# Nanobody replacements against a Gemmatimonadota cupin

The starting design was a nanobody (VHH) modelled against a cupin from a Gemmatimonadota bacterium. All structures and effects on binding here are a prediction model's presumably sensible estimates, and none was measured.

Target: MAAAREARQNGAAAEAGPDVKRFERPDRRLVFEQGSLEAIKVGGRMIGKGSYGPGWKWSRAAGGGGLPAHVGVVLSGRAKARERAGRETDLLPGDCFHLTTATDLRVVGYRPCEILYVSGVEGLMHKLQRQQ

Starting nanobody: EVQLVESGGGLVQPGGSLRLSCAASGRSFRRAEIGWFRQAPGKGRELVASITAIGFITYYPDSVEGRFTISRDNAKRMVYLQMNSLRAEDTAVYYCAAHLSDPETGDTDYWGQGTQVTVSS

Predicted starting complex, target first:
Amino acid sequence: MAAAREARQNGAAAEAGPDVKRFERPDRRLVFEQGSLEAIKVGGRMIGKGSYGPGWKWSRAAGGGGLPAHVGVVLSGRAKARERAGRETDLLPGDCFHLTTATDLRVVGYRPCEILYVSGVEGLMHKLQRQQ
Amino acid sequence: EVQLVESGGGLVQPGGSLRLSCAASGRSFRRAEIGWFRQAPGKGRELVASITAIGFITYYPDSVEGRFTISRDNAKRMVYLQMNSLRAEDTAVYYCAAHLSDPETGDTDYWGQGTQVTVSS
């Protein structure tokens, strides 16, 4: 009651506009061979953007470490997710996907693959950063 | 299943132009995404242009955007790289490459033997 009234009377939070950020000014950035990964905190959520060049592969980039669980959307380019049993699934622009440790990820073709991460970008960034 | 032969390399002055050709043979050319790569001494291969099999959608890295143009003629089984406003840093061996994606057999890359481009005053 008193805390809610003080927040309204101070006006700062109630007068704050939309929370707008750009990946060009990320809160965190990791640059590695054949790619980059940016993360921003927007509306209390951590979202990310990965850009991976032709020939990039998670298992090579992460030194054999498993792929942390994450949810993403392919913005451009093409990738394949490979399960331990050998099944491969194409990830094409517009695809929304959930991948876990049981899966490897690689870019296919001669264009970069860009992925918007809805969740799990912190785990990805942590594992890739250890290989620096 | 795709064979690629590059031609058109040579010596050119800075600011000049050069057109590379890639002659393709094999049944799978029309299904292949085609790329031009270059390799300067002591460096890895770098993609400089690509074109998709369907829709002919092109890609160029920032280093050549606006100066290089890839095109393909499926009827003649030819791919071209037009290089304009050439600079000394464009000196490299240029390779034509084809990427095939097959749900049954996976992905395969085919490479030509390369053609030398030298930009010097």

Numbering is sequential along each chain, with no antibody scheme. The nanobody closed around the target's loop residue Y110, using E33 in CDR1, framework F37 and L47, S50 in CDR2, and A97, A98, H99 and D109 in CDR3. Its Y59 lay against target R111 and P112, S101 hydrogen-bonded to target R78, and D107 formed salt bridges with target K80 and R106. Each mutant was compared with its parent, the best design up to then.

## I34F and S50I

The mutant with I34F in CDR1 and S50I in CDR2 ranked far lower and could not be docked reliably. I34 had only grazed target Y110, whereas S50 had hydrogen-bonded to its backbone. Isoleucine lacks that hydroxyl, and either larger side chain may have crowded the site.

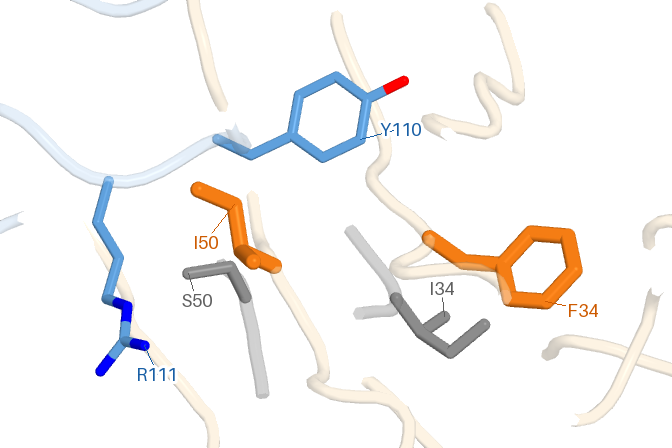
S50I and I34F near target Y110 and R111, with old side chains gray, new ones orange and target residues blue. The close-ups each come from a single predicted structure, whose polar contacts are dashed; the discussion ignores those that don't recur across predictions.

## I34M, T52N and S101D

With I34M, T52N in CDR2 and S101D in CDR3, the nanobody was predicted to bind better and became the parent. D101 turned a hydrogen bond to target R78 into salt bridges with R78 and K80, plausibly outweighing repulsion from target D90. M34 and N52 contributed little direct contact, while binder I57 gained packing on target R111. No single replacement was isolated.

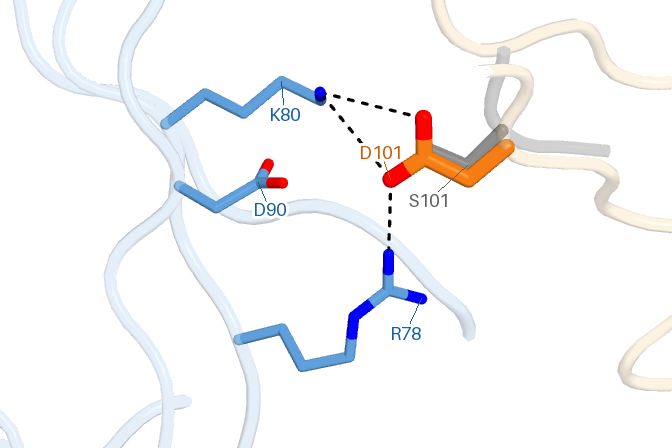
S101D with target R78, K80 and D90.

## E33Q and Y59F

The pair E33Q and Y59F scored far below the parent. Q33 kept its hold on target Y110 but left G109. F59 stayed against target P112 but lost R111, as did binder I57. Removing a charge and a hydroxyl may have loosened the fit around this arginine-bearing loop.

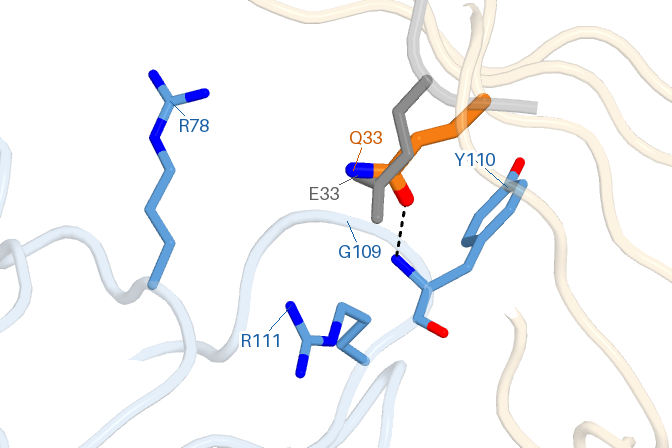
E33Q with target R78, G109, Y110 and R111.

## E33M, I57V and Y59V

Combining E33M with I57V and Y59V in CDR2 ranked far lower, leaving the placement uncertain. Methionine could not reproduce E33's hydrogen bond to the backbone of target Y110, and the shorter valines probably offered target R111 less surface.

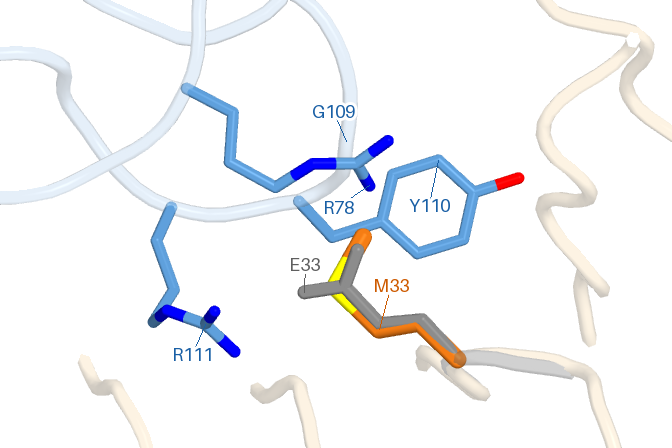
E33M overlaid on the parent's pose, with target R78, G109, Y110 and R111.

## G35T, N52L, D101F and D109W

The G35T, N52L, D101F and D109W mutant was predicted to bind far worse and had no dependable pose. Phenylalanine removed the charge that had paired with target R78 and K80. Threonine and tryptophan added bulk beside target Y110, where room may have been scarce.

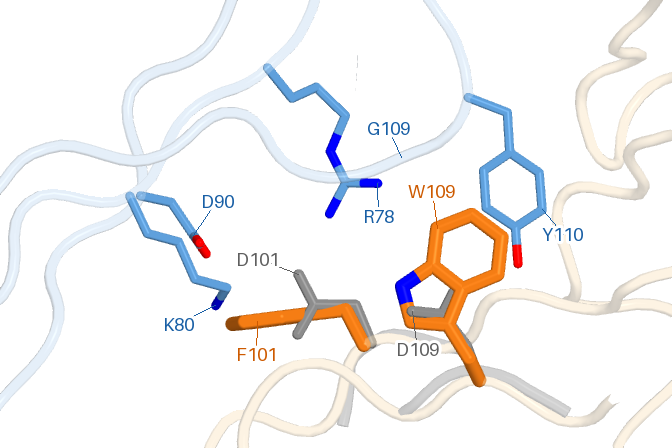
D101F and D109W overlaid on the parent's pose, with target R78, K80, D90, G109 and Y110.

## N52S, I57L, A97G and D101G

Together, N52S, I57L, A97G and D101G ranked lower. L57 still rested on target R111, and position 52 remained out of steady contact. G97 nearly lost touch with target Y110, G101 gave up both salt bridges, and binder D107 lost its bridge to target R106. Weaker charge pairing and thinner packing were the likely costs.

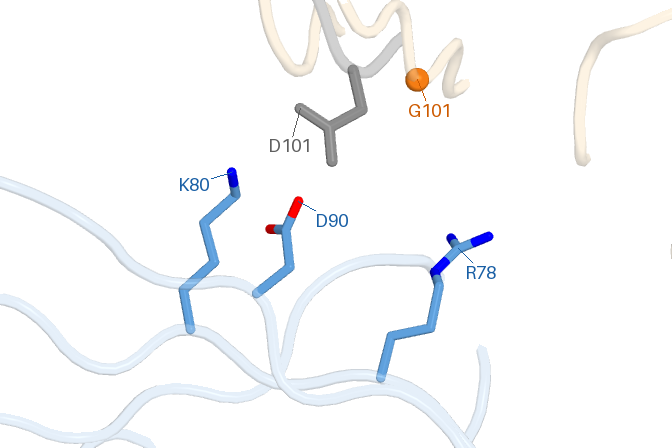
D101G with target R78, K80 and D90.

## G35F, N52R, A97G and D101L

A mutant carrying G35F, N52R, A97G and D101L scored far below the parent, with no trustworthy binding mode. Leucine could not pair with target R78 and K80 as aspartate had. Next to target Y110, the replacements removed A97's methyl group and added a possibly obstructive ring at 35.

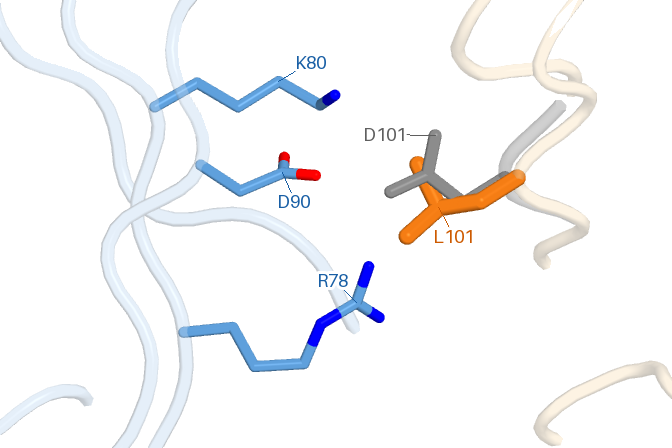
D101L overlaid on the parent's pose, with target R78, K80 and D90.

## E33Y, S50W and A97Q

The replacements E33Y, S50W and A97Q ranked far lower, and the complex was poorly defined. All three original residues had touched target Y110, so enlarging them together may have filled the space its ring needed.

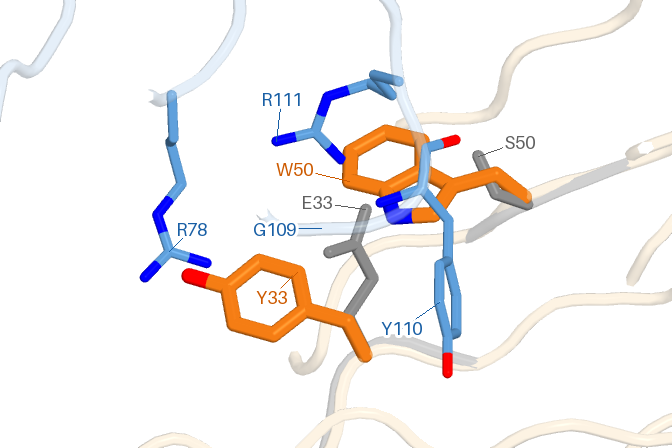
E33Y and S50W overlaid on the parent's pose, with target R78, G109, Y110 and R111.

## I57S and H99Y

Pairing I57S in CDR2 with H99Y in CDR3 scored above the parent, and both were carried forward. S57 exchanged packing on target R111 for a hydrogen bond, and binder T58 added another through its backbone. Y99 kept histidine's contacts with target G109 and Y110, and its larger ring also reached V108. Either change could explain the gain.

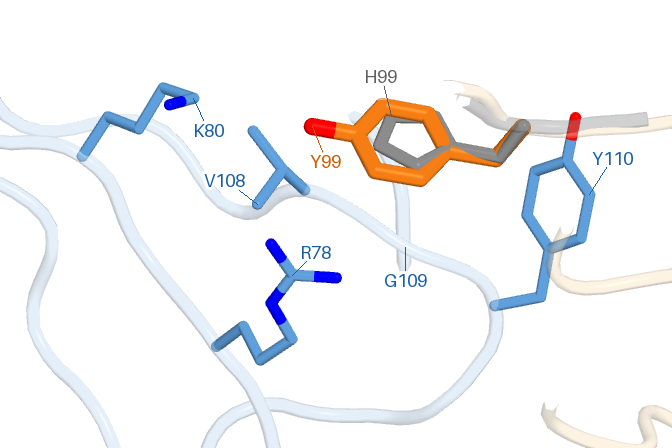
H99Y with target R78, K80, V108, G109 and Y110.

## P103Y and E104D

The CDR3 mutant with P103Y and E104D was predicted to bind far worse. Neither position had made steady contact before. Y103 now packed on target K57, R82, D104 and R106, and the binder's new aspartate paired with target R82. However, binder S50 lost target Y110 and L47 lost target P54, suggesting that the new contacts came at the expense of the central fit.

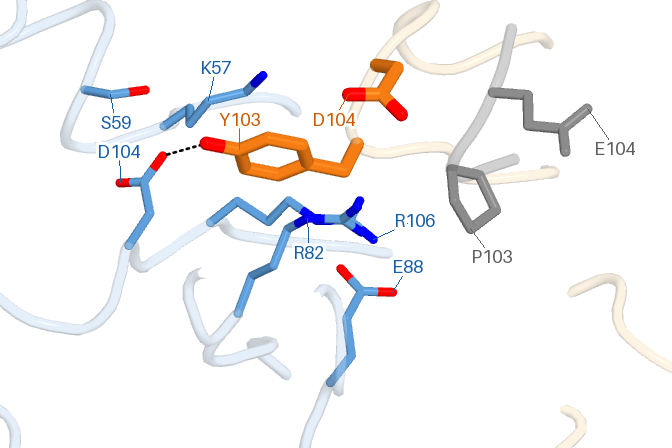
P103Y and E104D, with the parent overlaid on the new pose, beside target K57, S59, R82, E88, D104 and R106.

## S50Y, S57N, Y99T and D101R

With S50Y, S57N, Y99T and D101R, the design ranked far lower and found no reliable position. Arginine put a positive charge where aspartate had faced target R78 and K80, probably causing repulsion. Threonine removed the ring covering target V108 to Y110, and both hydrogen-bonding serines were enlarged.

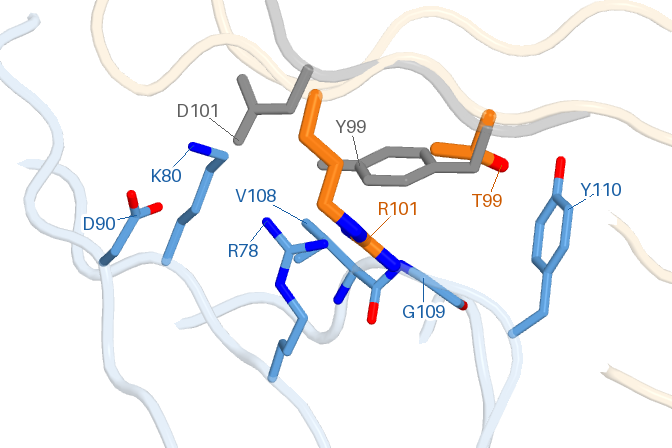
Y99T and D101R overlaid on the parent's pose, with target R78, K80, D90, V108, G109 and Y110.

## G35A, S50N and T58N

The combination of G35A, S50N and T58N scored far below the parent, its pose unresolved. T58 had bonded to target R111 through backbone atoms, which asparagine retains. Crowding of target Y110 by A35 or N50 therefore seemed the likelier cause.

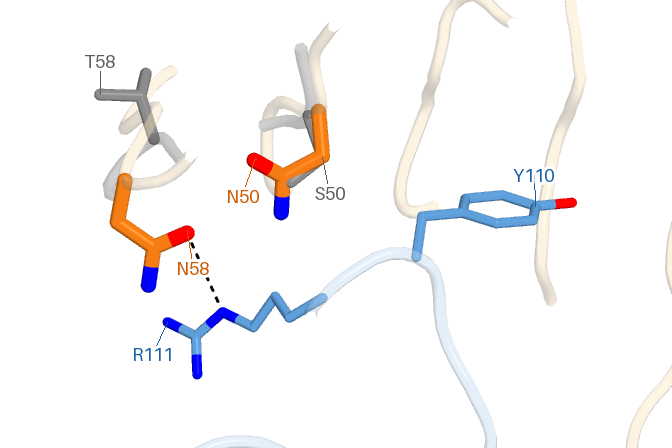
S50N and T58N with target Y110 and R111.

## Y59E, Y99D and D107N

Introducing Y59E, Y99D and D107N gave a mutant predicted to bind far worse, without a credible pose. Two rings that had flanked the target's V108 to P112 stretch became acids, presumably sacrificing packing. N107 also lacked the charge that had paired with target R106.

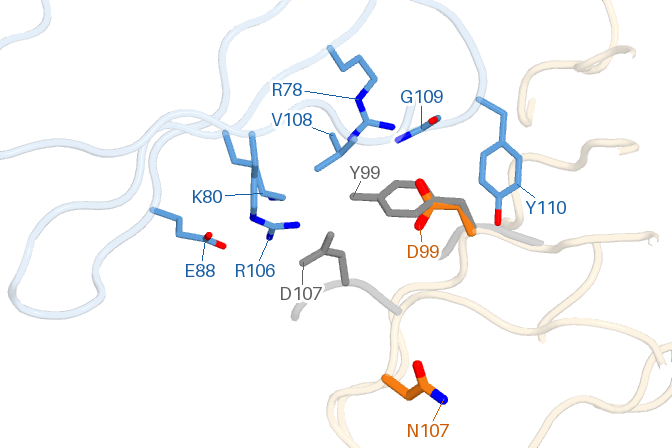
Y99D and D107N overlaid on the parent's pose, with target R78, K80, E88, R106, V108, G109 and Y110.

## E33Y, S57Q, A97I and Y99G

The E33Y, S57Q, A97I and Y99G mutant ranked far lower and could not be placed with confidence. Glycine stripped away the side chain covering target V108 to Y110, while the bulkier Y33 and I97 may have crowded Y110.

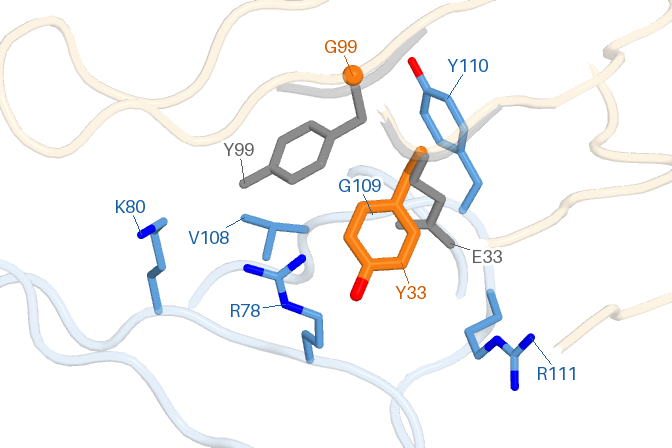
E33Y and Y99G overlaid on the parent's pose, with target R78, K80, V108, G109, Y110 and R111.

## E33G, S57T and D109A

Making E33G, S57T and D109A together scored far below the parent and left the docking doubtful. Threonine kept a hydroxyl for target R111, but both acids that had hydrogen-bonded to target Y110 were gone. Their individual shares of the loss were unclear.

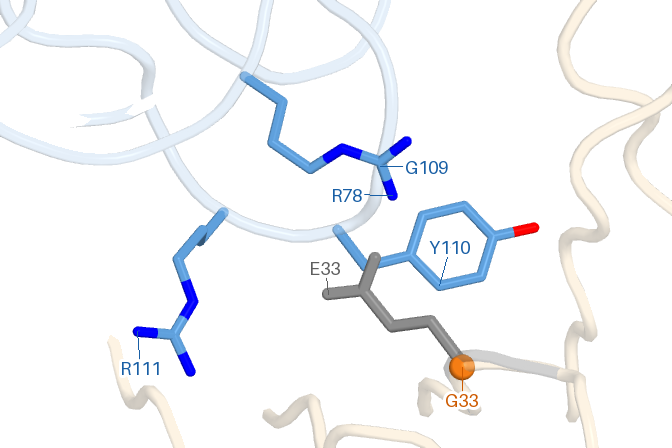
E33G overlaid on the parent's pose, with target R78, G109, Y110 and R111.

## Y59I, A97S, D107P and D109T

The set Y59I, A97S, D107P and D109T was predicted to bind far worse, with no well-defined complex. Isoleucine replaced the ring against target R111 and P112, and two side chains touching target Y110 changed. Proline removed the charge facing target R106 and may have distorted CDR3.

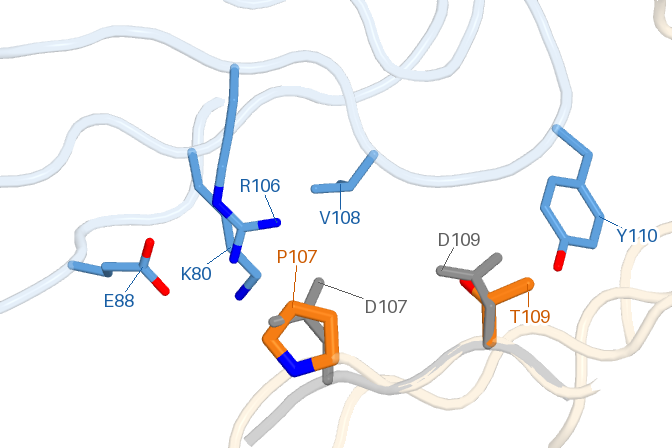
D107P and D109T overlaid on the parent's pose, with target K80, E88, R106, V108 and Y110.

## G35F, Y59W and Y99Q

A mutant with G35F, Y59W and Y99Q ranked far lower, its orientation uncertain. Glutamine lacked tyrosine's flat surface for target V108 to Y110, and the large rings at 35 and 59 may not have fitted beside target Y110 and R111.

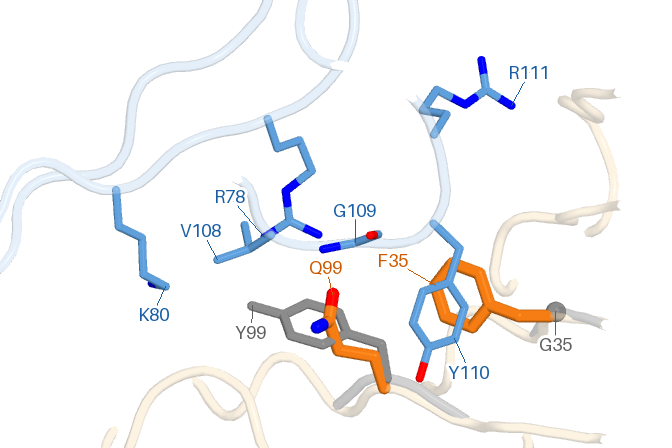
Y99Q and G35F overlaid on the parent's pose, with target R78, K80, V108, G109, Y110 and R111.

## N52T, G55R, P103Y and D109V

With N52T and G55R in CDR2 and P103Y and D109V in CDR3, the mutant scored above the parent and was kept. The pose shifted. Where glycine had made no steady contact, R55 packed on target L92 and formed a salt bridge with D95. Y103 again lay against target K57, R82, D104 and R106, hydrogen-bonding to K57 and D104. The restored T52 only brushed the target.

V109 gave up aspartate's hydrogen bond and most of its packing on target Y110, but the backbones of binder E33 and G35 now bonded to that residue. Since Y103 had made the same contacts in a far lower-ranked mutant, its value apparently depended on the accompanying replacements.

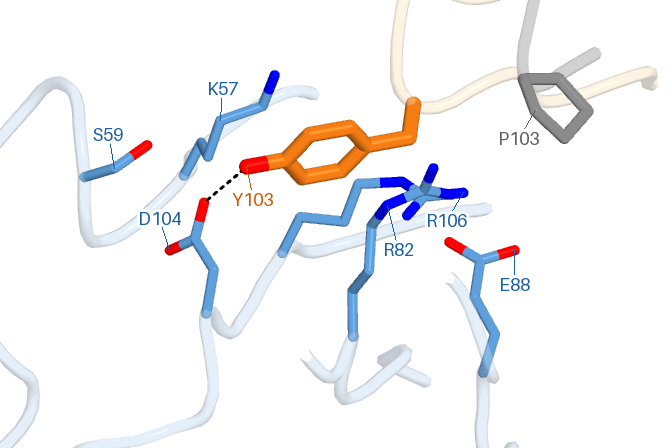
P103Y, with the parent overlaid on the new pose, beside target K57, S59, R82, E88, D104 and R106.

## The resulting design and what the target wants

This last mutant was the best overall, ranking far higher than the start with a confidently predicted interface. It carried I34M, G55R, I57S, H99Y, S101D, P103Y and D109V.

Final nanobody: EVQLVESGGGLVQPGGSLRLSCAASGRSFRRAEMGWFRQAPGKGRELVASITAIRFSTYYPDSVEGRFTISRDNAKRMVYLQMNSLRAEDTAVYYCAAYLDDYETGDTVYWGQGTQVTVSS

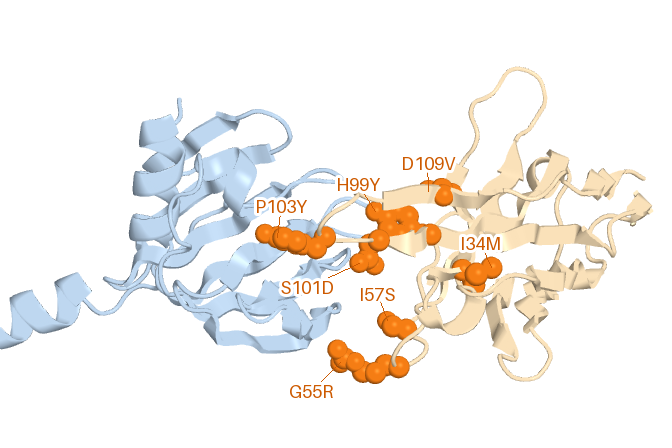
The final complex, with the target pale blue, the binder pale orange and side chains that differ from the start as orange spheres.

The predictions favored a snug pocket for target Y110, lined by binder F37, L47 and Y99 and the small G35, S50 and A97. They also favored tyrosine at binder 59 against target R111, and at 99 across target V108 to Y110.

Around that core they favored matched charges. In the final pose, binder E33 paired with target R78, D101 with K80 and R106, E104 with R82, and R55 with D95. Binder Y103 extended the interface, and an acid at 109 was dispensable in this setting.

The predictions argued against bulk at binder 35, 50 or 97, replacing E33 or Y59, losing the ring at 99, and a neutral or positive residue at 101. Because every mutant combined replacements, these preferences remain inferences.